Engineer: The target is a DUF2513 domain-containing protein from Ligilactobacillus salivarius, and the binder is a nanobody, with each chain numbered sequentially.

Target: MTPENYFNLCNLLIKTINDFYIRDRDTLLLKIKNNDLIVTLSKEISPLMLEQQIDNILMDMINIGLINGSATSTKMRPIFTFRGLTSKGMEYISSINSNTIKNKMKKAIHDEGLPLTIPSLLKVLGKTIC

Starting binder: QVQLQESGGGLVQAGGSLRLSCAAAGRSVSDFTMGWFRQAPGKEREFVGTMRRILGSLYYADSVKGRFIISRDNAKNTVYLQMNSLKPEDTAVYYCAADSRDYLDGLDADYWGQGTQVTVSS

Here is the predicted structure of the unmutated complex.
Amino acid sequence: MTPENYFNLCNLLIKTINDFYIRDRDTLLLKIKNNDLIVTLSKEISPLMLEQQIDNILMDMINIGLINGSATSTKMRPIFTFRGLTSKGMEYISSINSNTIKNKMKKAIHDEGLPLTIPSLLKVLGKTIC
Amino acid sequence: QVQLQESGGGLVQAGGSLRLSCAAAGRSVSDFTMGWFRQAPGKEREFVGTMRRILGSLYYADSVKGRFIISRDNAKNTVYLQMNSLKPEDTAVYYCAADSRDYLDGLDADYWGQGTQVTVSS
Repeated sequence: MTPENYFNLCNLLIKTINDFYIRDRDTLLLKIKNNDLIVTLSKEISPLMLEQQIDNILMDMINIGLINGSATSTKMRPIFTFRGLTSKGMEYISSINSNTIKNKMKKAIHDEGLPLTIPSLLKVLGKTIC
Repeated sequence: QVQLQESGGGLVQAGGSLRLSCAAAGRSVSDFTMGWFRQAPGKEREFVGTMRRILGSLYYADSVKGRFIISRDNAKNTVYLQMNSLKPEDTAVYYCAADSRDYLDGLDADYWGQGTQVTVSS
């Protein structure tokens, strides 16, 4: 997965959870399954690998405090509950709604080659805003 | 409610191929995570593979990975198990299962078929 596609996927997930009041993983996947990015990634890396990447992103977003929710591990995959965004998550969405900030983040992500993780994205956002 | 019926079992020589069908009635197969399980004589029923409901992701037991392929035909409301490079160890009754959750790896599926016998001779 390219860094830009990872950034776009993260934004799709957090915006969808916020905009449509999504409460769980299966409802999230049903809402986005026909999105062009999801269809493209499913073909490029497989549906299974895409599901695993989505679960990792959601777990990171809960753990770092962008999404208010919980994740329970099972042997197959995590079970998620979402209770909206935190104030930090809302600030993230507000920041990436600026085309100026979004484009600067895309350029920084392309130039720096950072690990595809939520902490790395937040570091890039912090540099871009400041 | 969904009714599941397996077919396509039979006797095949080692190295051969066989395709099993699981026809559903009452509801669409796309509403379910569909799974294949098998039970050899004297053994417990074991997981073979699954197609998850929402994105259609495929997951296989290690013993069949690369040899078995699950597919779906929504127009015929049918799920298939293509079994290639068959071994005597694949001899079992094969069961189709359906579950409303987006996973199925255990024997707790909501719906089960009656089973179809596959026998692989040396």

What is the site like?

Analyst: It is mostly helical, mixing the target's hydrophobic L29, L30, P47 and L48 with charged R25, D26, K33 and E51, beside a loop bearing T74, M76 and R77. All structures and outcomes here are computed predictions, plausible but untested by experiment.

Engineer: The first trial is R52Y, in the binder's CDR2. What happens?

Analyst: Predicted binding is far stronger. The arginine forms a salt bridge with target E51 but sits near the positive target R25. Tyrosine instead rests against target R77, and binder D102 gains backbone hydrogen bonds to target D26 and R77. Less repulsion and new packing probably outweigh the lost bridge. This becomes the parent sequence, on which further substitutions are made.

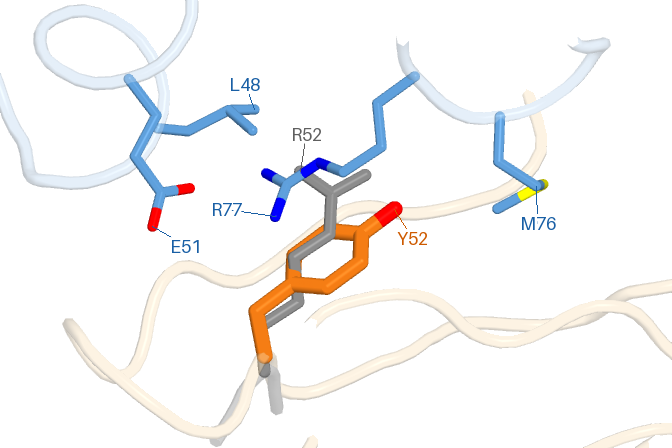
R52Y, with the old side chain gray, the new one orange, and target L48, E51, M76 and R77 blue. These views use one predicted model apiece and draw its polar contacts as dashes; some don't hold up in repeat predictions, and the text doesn't count them.

Engineer: What about Y52D at the same position?

Analyst: It underperforms badly in silico. The model cannot place the binder reliably. Aspartate gives up the ring that lies against target R77, and its charge may be unwelcome near target E51.

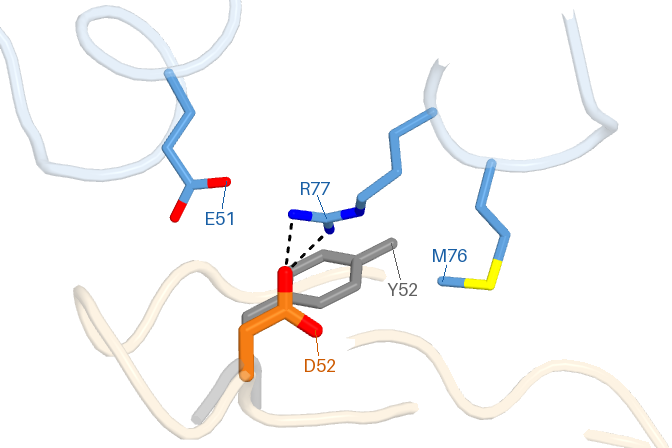
Y52D beside target E51, M76 and R77.

Engineer: And R101F, D102L, Y103R and D105H together in CDR3?

Analyst: That variant is far less likely to bind, by the model, and has no dependable pose. In the parent sequence, binder D102 forms salt bridges with target R25 and R77, and binder Y103 lies against target T74 and M76. The other two positions only graze the target. Losing the closer contacts may explain the drop, but no substitution is isolated.

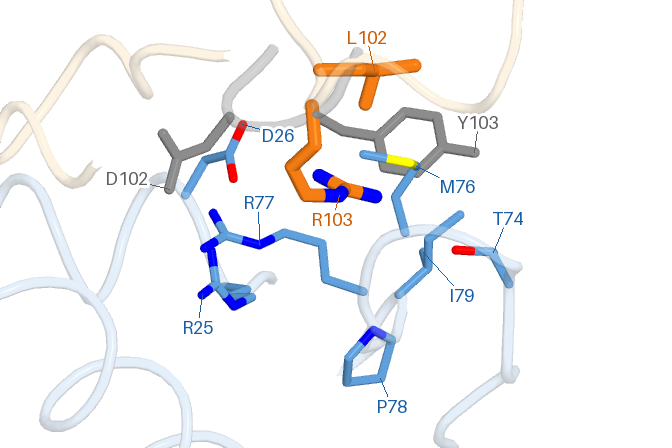
D102L and Y103R laid onto the earlier pose, near target R25, D26, T74, M76 and R77.

Engineer: How does Y59F in CDR2 fare?

Analyst: Predicted binding is about unchanged, so the parent sequence stays. Tyrosine touches target L48 and M76, while phenylalanine keeps only M76. The hydroxyl seems to add little.

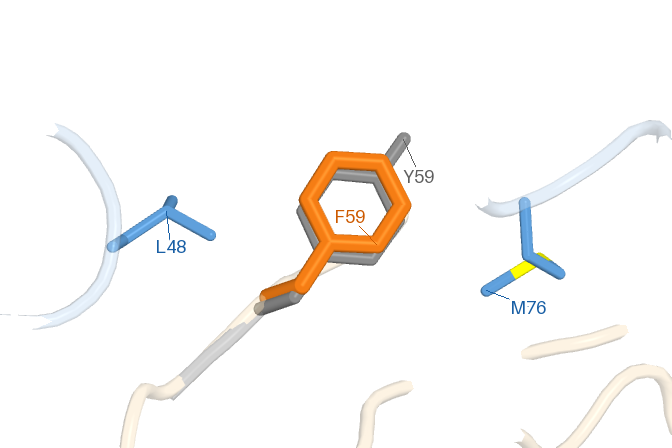
Y59F with target L48 and M76.

Engineer: Suppose L55T, S57R and Y59W in CDR2 are combined with D102S in CDR3?

Analyst: The combination is predicted to bind much worse, and it docks differently. Binder position 55 leaves target K33 and E51, the new arginine pairs with target D60, and the tryptophan meets target S73. Binder S102 contacts target L48 and E51 in place of the aspartate's salt bridges. These contacts apparently fail to replace the old ones, though the blame cannot be divided.

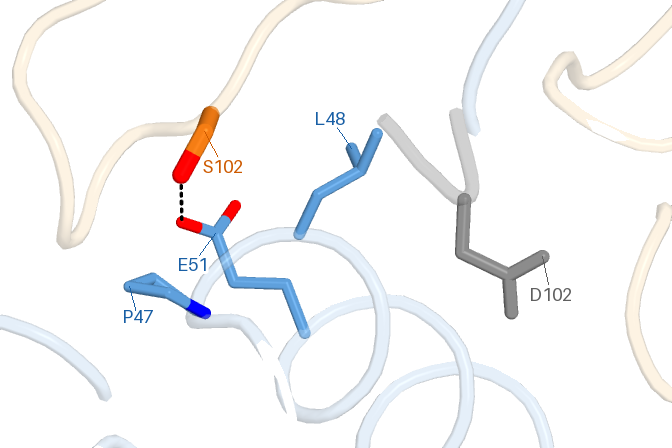
D102S with target P47, L48 and E51, the old binder laid onto the new pose.

Engineer: What does S57K do alone?

Analyst: It makes predicted binding far weaker. This CDR2 serine nestles against target P47 and L48 and hydrogen-bonds to target E51. Lysine could in principle pair with that glutamate, yet no convincing pose emerges, perhaps because it is too long.

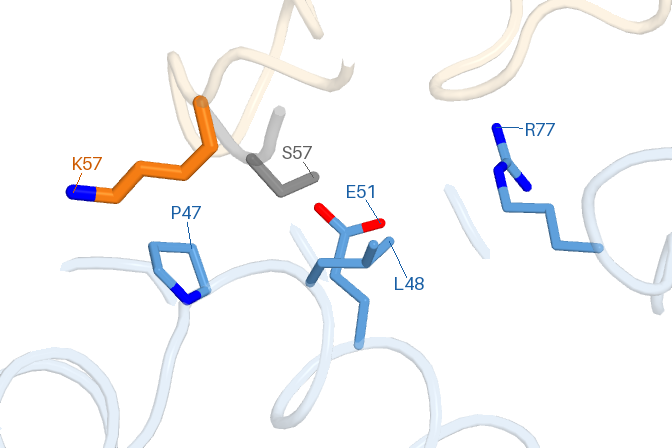
S57K near target P47, L48, E51 and R77.

Engineer: And Y103G, in CDR3?

Analyst: It underperforms the parent sequence by a wide margin in silico. The tyrosine covers target T74 and M76, whereas glycine makes no lasting contact, and binder Y59 also loses target L48. Removing the ring probably costs packing and may loosen the loop.

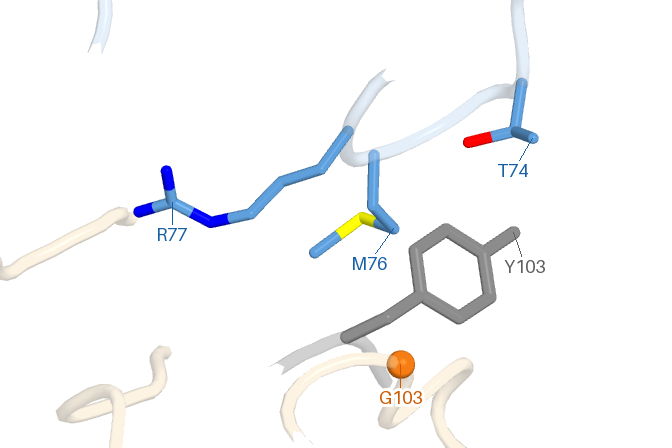
Y103G beside target T74, M76 and R77.

Engineer: Back in CDR2, how about S57Q?

Analyst: By the model, it is much less likely to bind. No reliable pose remains to replace the serine's contacts with target P47, L48 and E51. Glutamine is neutral and can hydrogen-bond, so size is the likelier problem it shares with lysine.

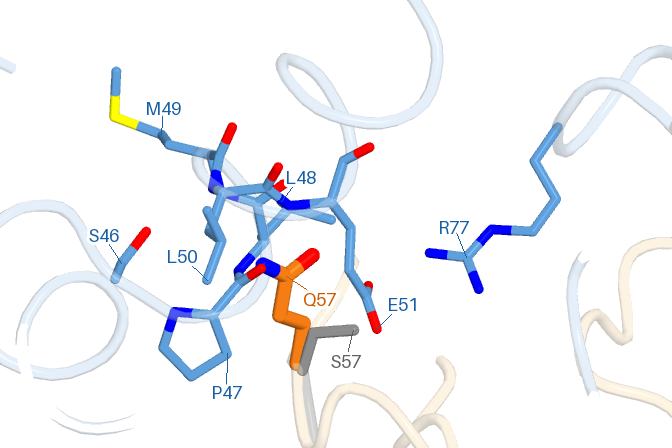
S57Q laid onto the earlier pose, near target P47, L48, E51 and R77.

Engineer: What comes of Y52N?

Analyst: Predicted binding is much weaker, and the binder's placement becomes uncertain. Asparagine resembles aspartate without the charge, so charge alone cannot explain both results. Each lacks the tyrosine's broad face against target R77.

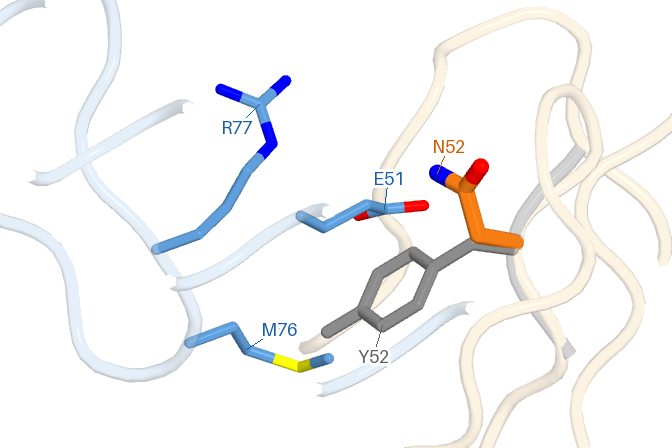
Y52N with target E51, M76 and R77.

Engineer: And Y52L?

Analyst: It is predicted to bind far worse. Leucine touches target M76 rather than R77, and binder D102 loses its salt bridge to that arginine. Hydrophobicity seems insufficient here. A flat ring may hold target R77 in position, which would fit tyrosine beating all four alternatives.

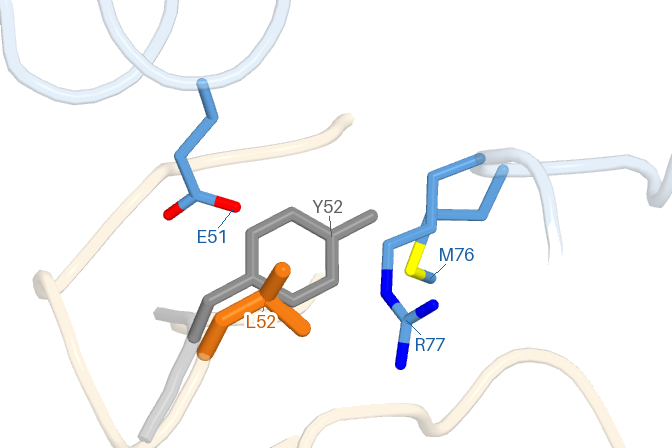
Y52L near target E51, M76 and R77.

Engineer: What does the model make of D102E in CDR3?

Analyst: The variant underperforms heavily in silico. Glutamate keeps the backbone hydrogen bonds and the salt bridge with target R77, but loses the bridge to target R25 and stays near the negative target E51. The shorter aspartate appears to have the reach that suits both arginines.

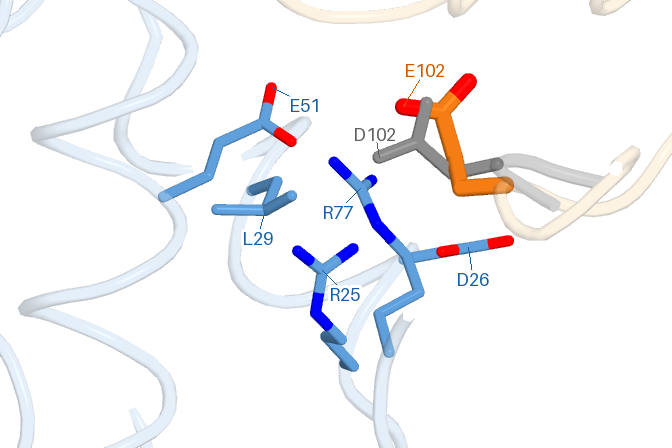
D102E among target R25, D26, L29, E51 and R77.

Engineer: How does L55F in CDR2 compare?

Analyst: It is predicted to bind better, and it joins the parent sequence. Leucine contacts target K33 and E51. Phenylalanine keeps both and adds the target's L29, I38, L50 and I54, so the larger ring likely fills a hydrophobic pocket between the helices.

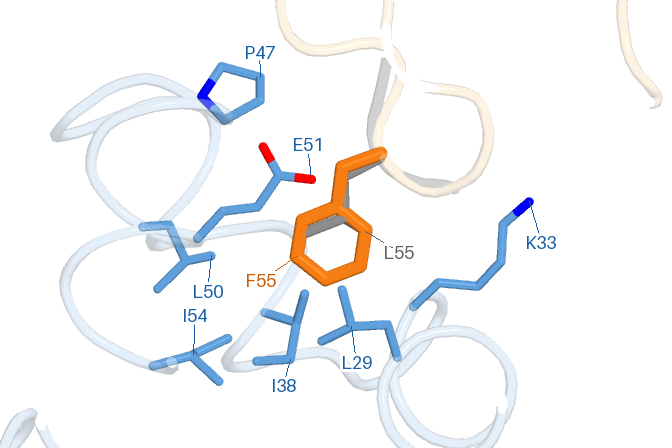
L55F with target L29, K33, I38, P47, L50, E51 and I54.

Engineer: What about S28T and V29F in CDR1, with R53F and Y59E in CDR2?

Analyst: This set outperforms the parent sequence in silico, and all four substitutions carry forward. The CDR1 positions make no stable target contact before or after. Binder F53 only brushes target L30, where the arginine brushes target D26 and L30, and binder E59 keeps target L48 but loses M76. Meanwhile, binder I54 gains target K33 and binder F55 gains target I32. CDR2 may sit more snugly, but the contacts do not clearly explain the gain or single out a substitution.

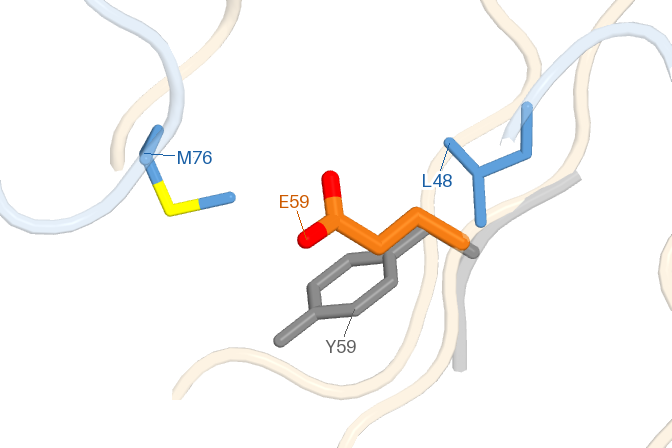
Y59E beside target L48 and M76.

Engineer: And D102S on its own?

Analyst: Binding is far less likely, by the model. Serine hydrogen-bonds to target D26 but forms neither salt bridge. Binder Y52 picks up hydrogen bonds to target R25 and D26, which apparently cannot make up for the missing charge.

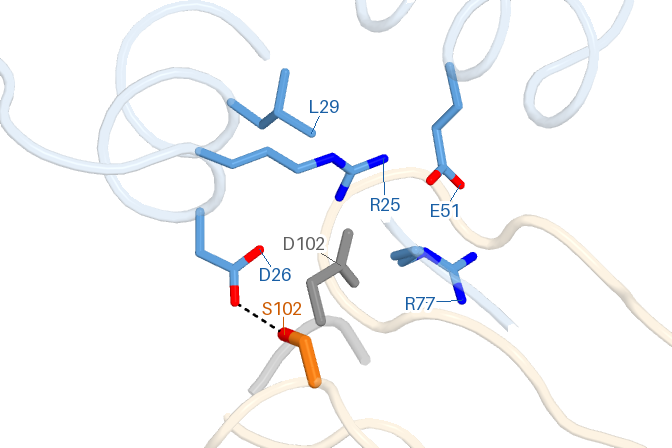
D102S among target R25, D26, L29, E51 and R77.

Engineer: What happens with I54F and S57I in CDR2, plus D102N and Y103M in CDR3?

Analyst: Predicted binding is far weaker, with no trustworthy pose. In the parent sequence, binder I54 lies across target D26, L29, L30 and K33. This trial enlarges it and the small serine, while removing the charge facing the target's arginines and the ring against its loop. Earlier trials make the latter three substitutions suspect, but the effect of I54F alone is unknown.

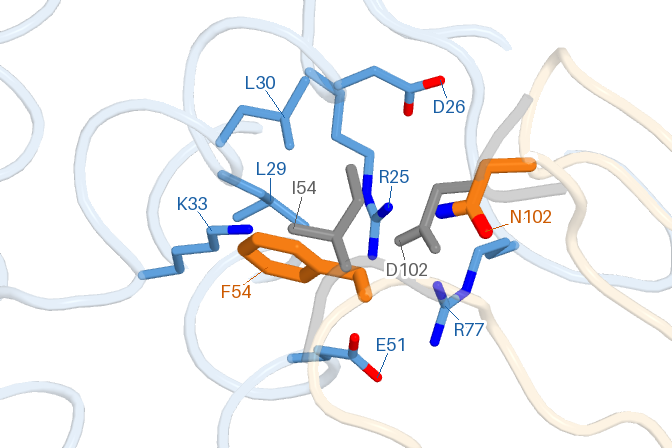
I54F and D102N laid onto the earlier pose, near target R25, D26, L29, L30, K33 and R77.

Engineer: Which design comes out best overall?

Analyst: The one carrying S28T, V29F, R52Y, R53F, L55F and Y59E. It is predicted to bind far better than the starting binder, and its interface is modelled with confidence.

Final binder: QVQLQESGGGLVQAGGSLRLSCAAAGRTFSDFTMGWFRQAPGKEREFVGTMYFIFGSLEYADSVKGRFIISRDNAKNTVYLQMNSLKPEDTAVYYCAADSRDYLDGLDADYWGQGTQVTVSS

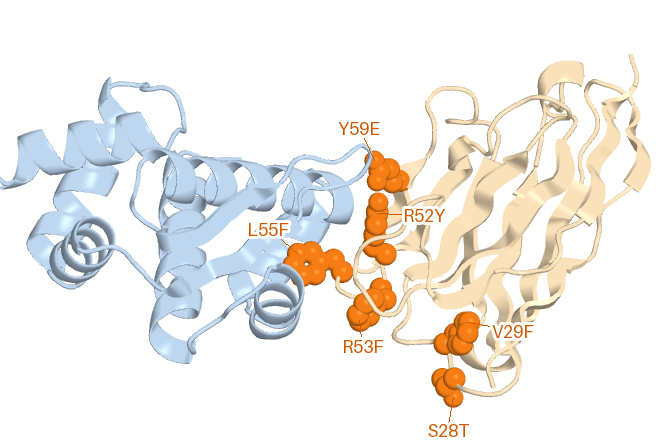
The final complex, with the target pale blue, the binder pale orange, and side chains that differ from the start as orange spheres.

Engineer: So what does this target want from a binder?

Analyst: The predictions favor an interface carried by CDR2 and CDR3, with three aromatic rings: binder Y52 against target R77, binder F55 among the hydrophobic helix residues, and binder Y103 over target T74, M76 and R77. They also favor aspartate at binder position 102, bridging target R25 and R77, and a small serine at binder position 57, hydrogen-bonded to target E51. Binder I54 and framework F47 add packing, though neither is tested alone, and binder position 59 looks tolerant.

By the model, the things to avoid in the binder are long side chains at 57, losing the ring at 52 or 103, and lengthening or neutralizing D102.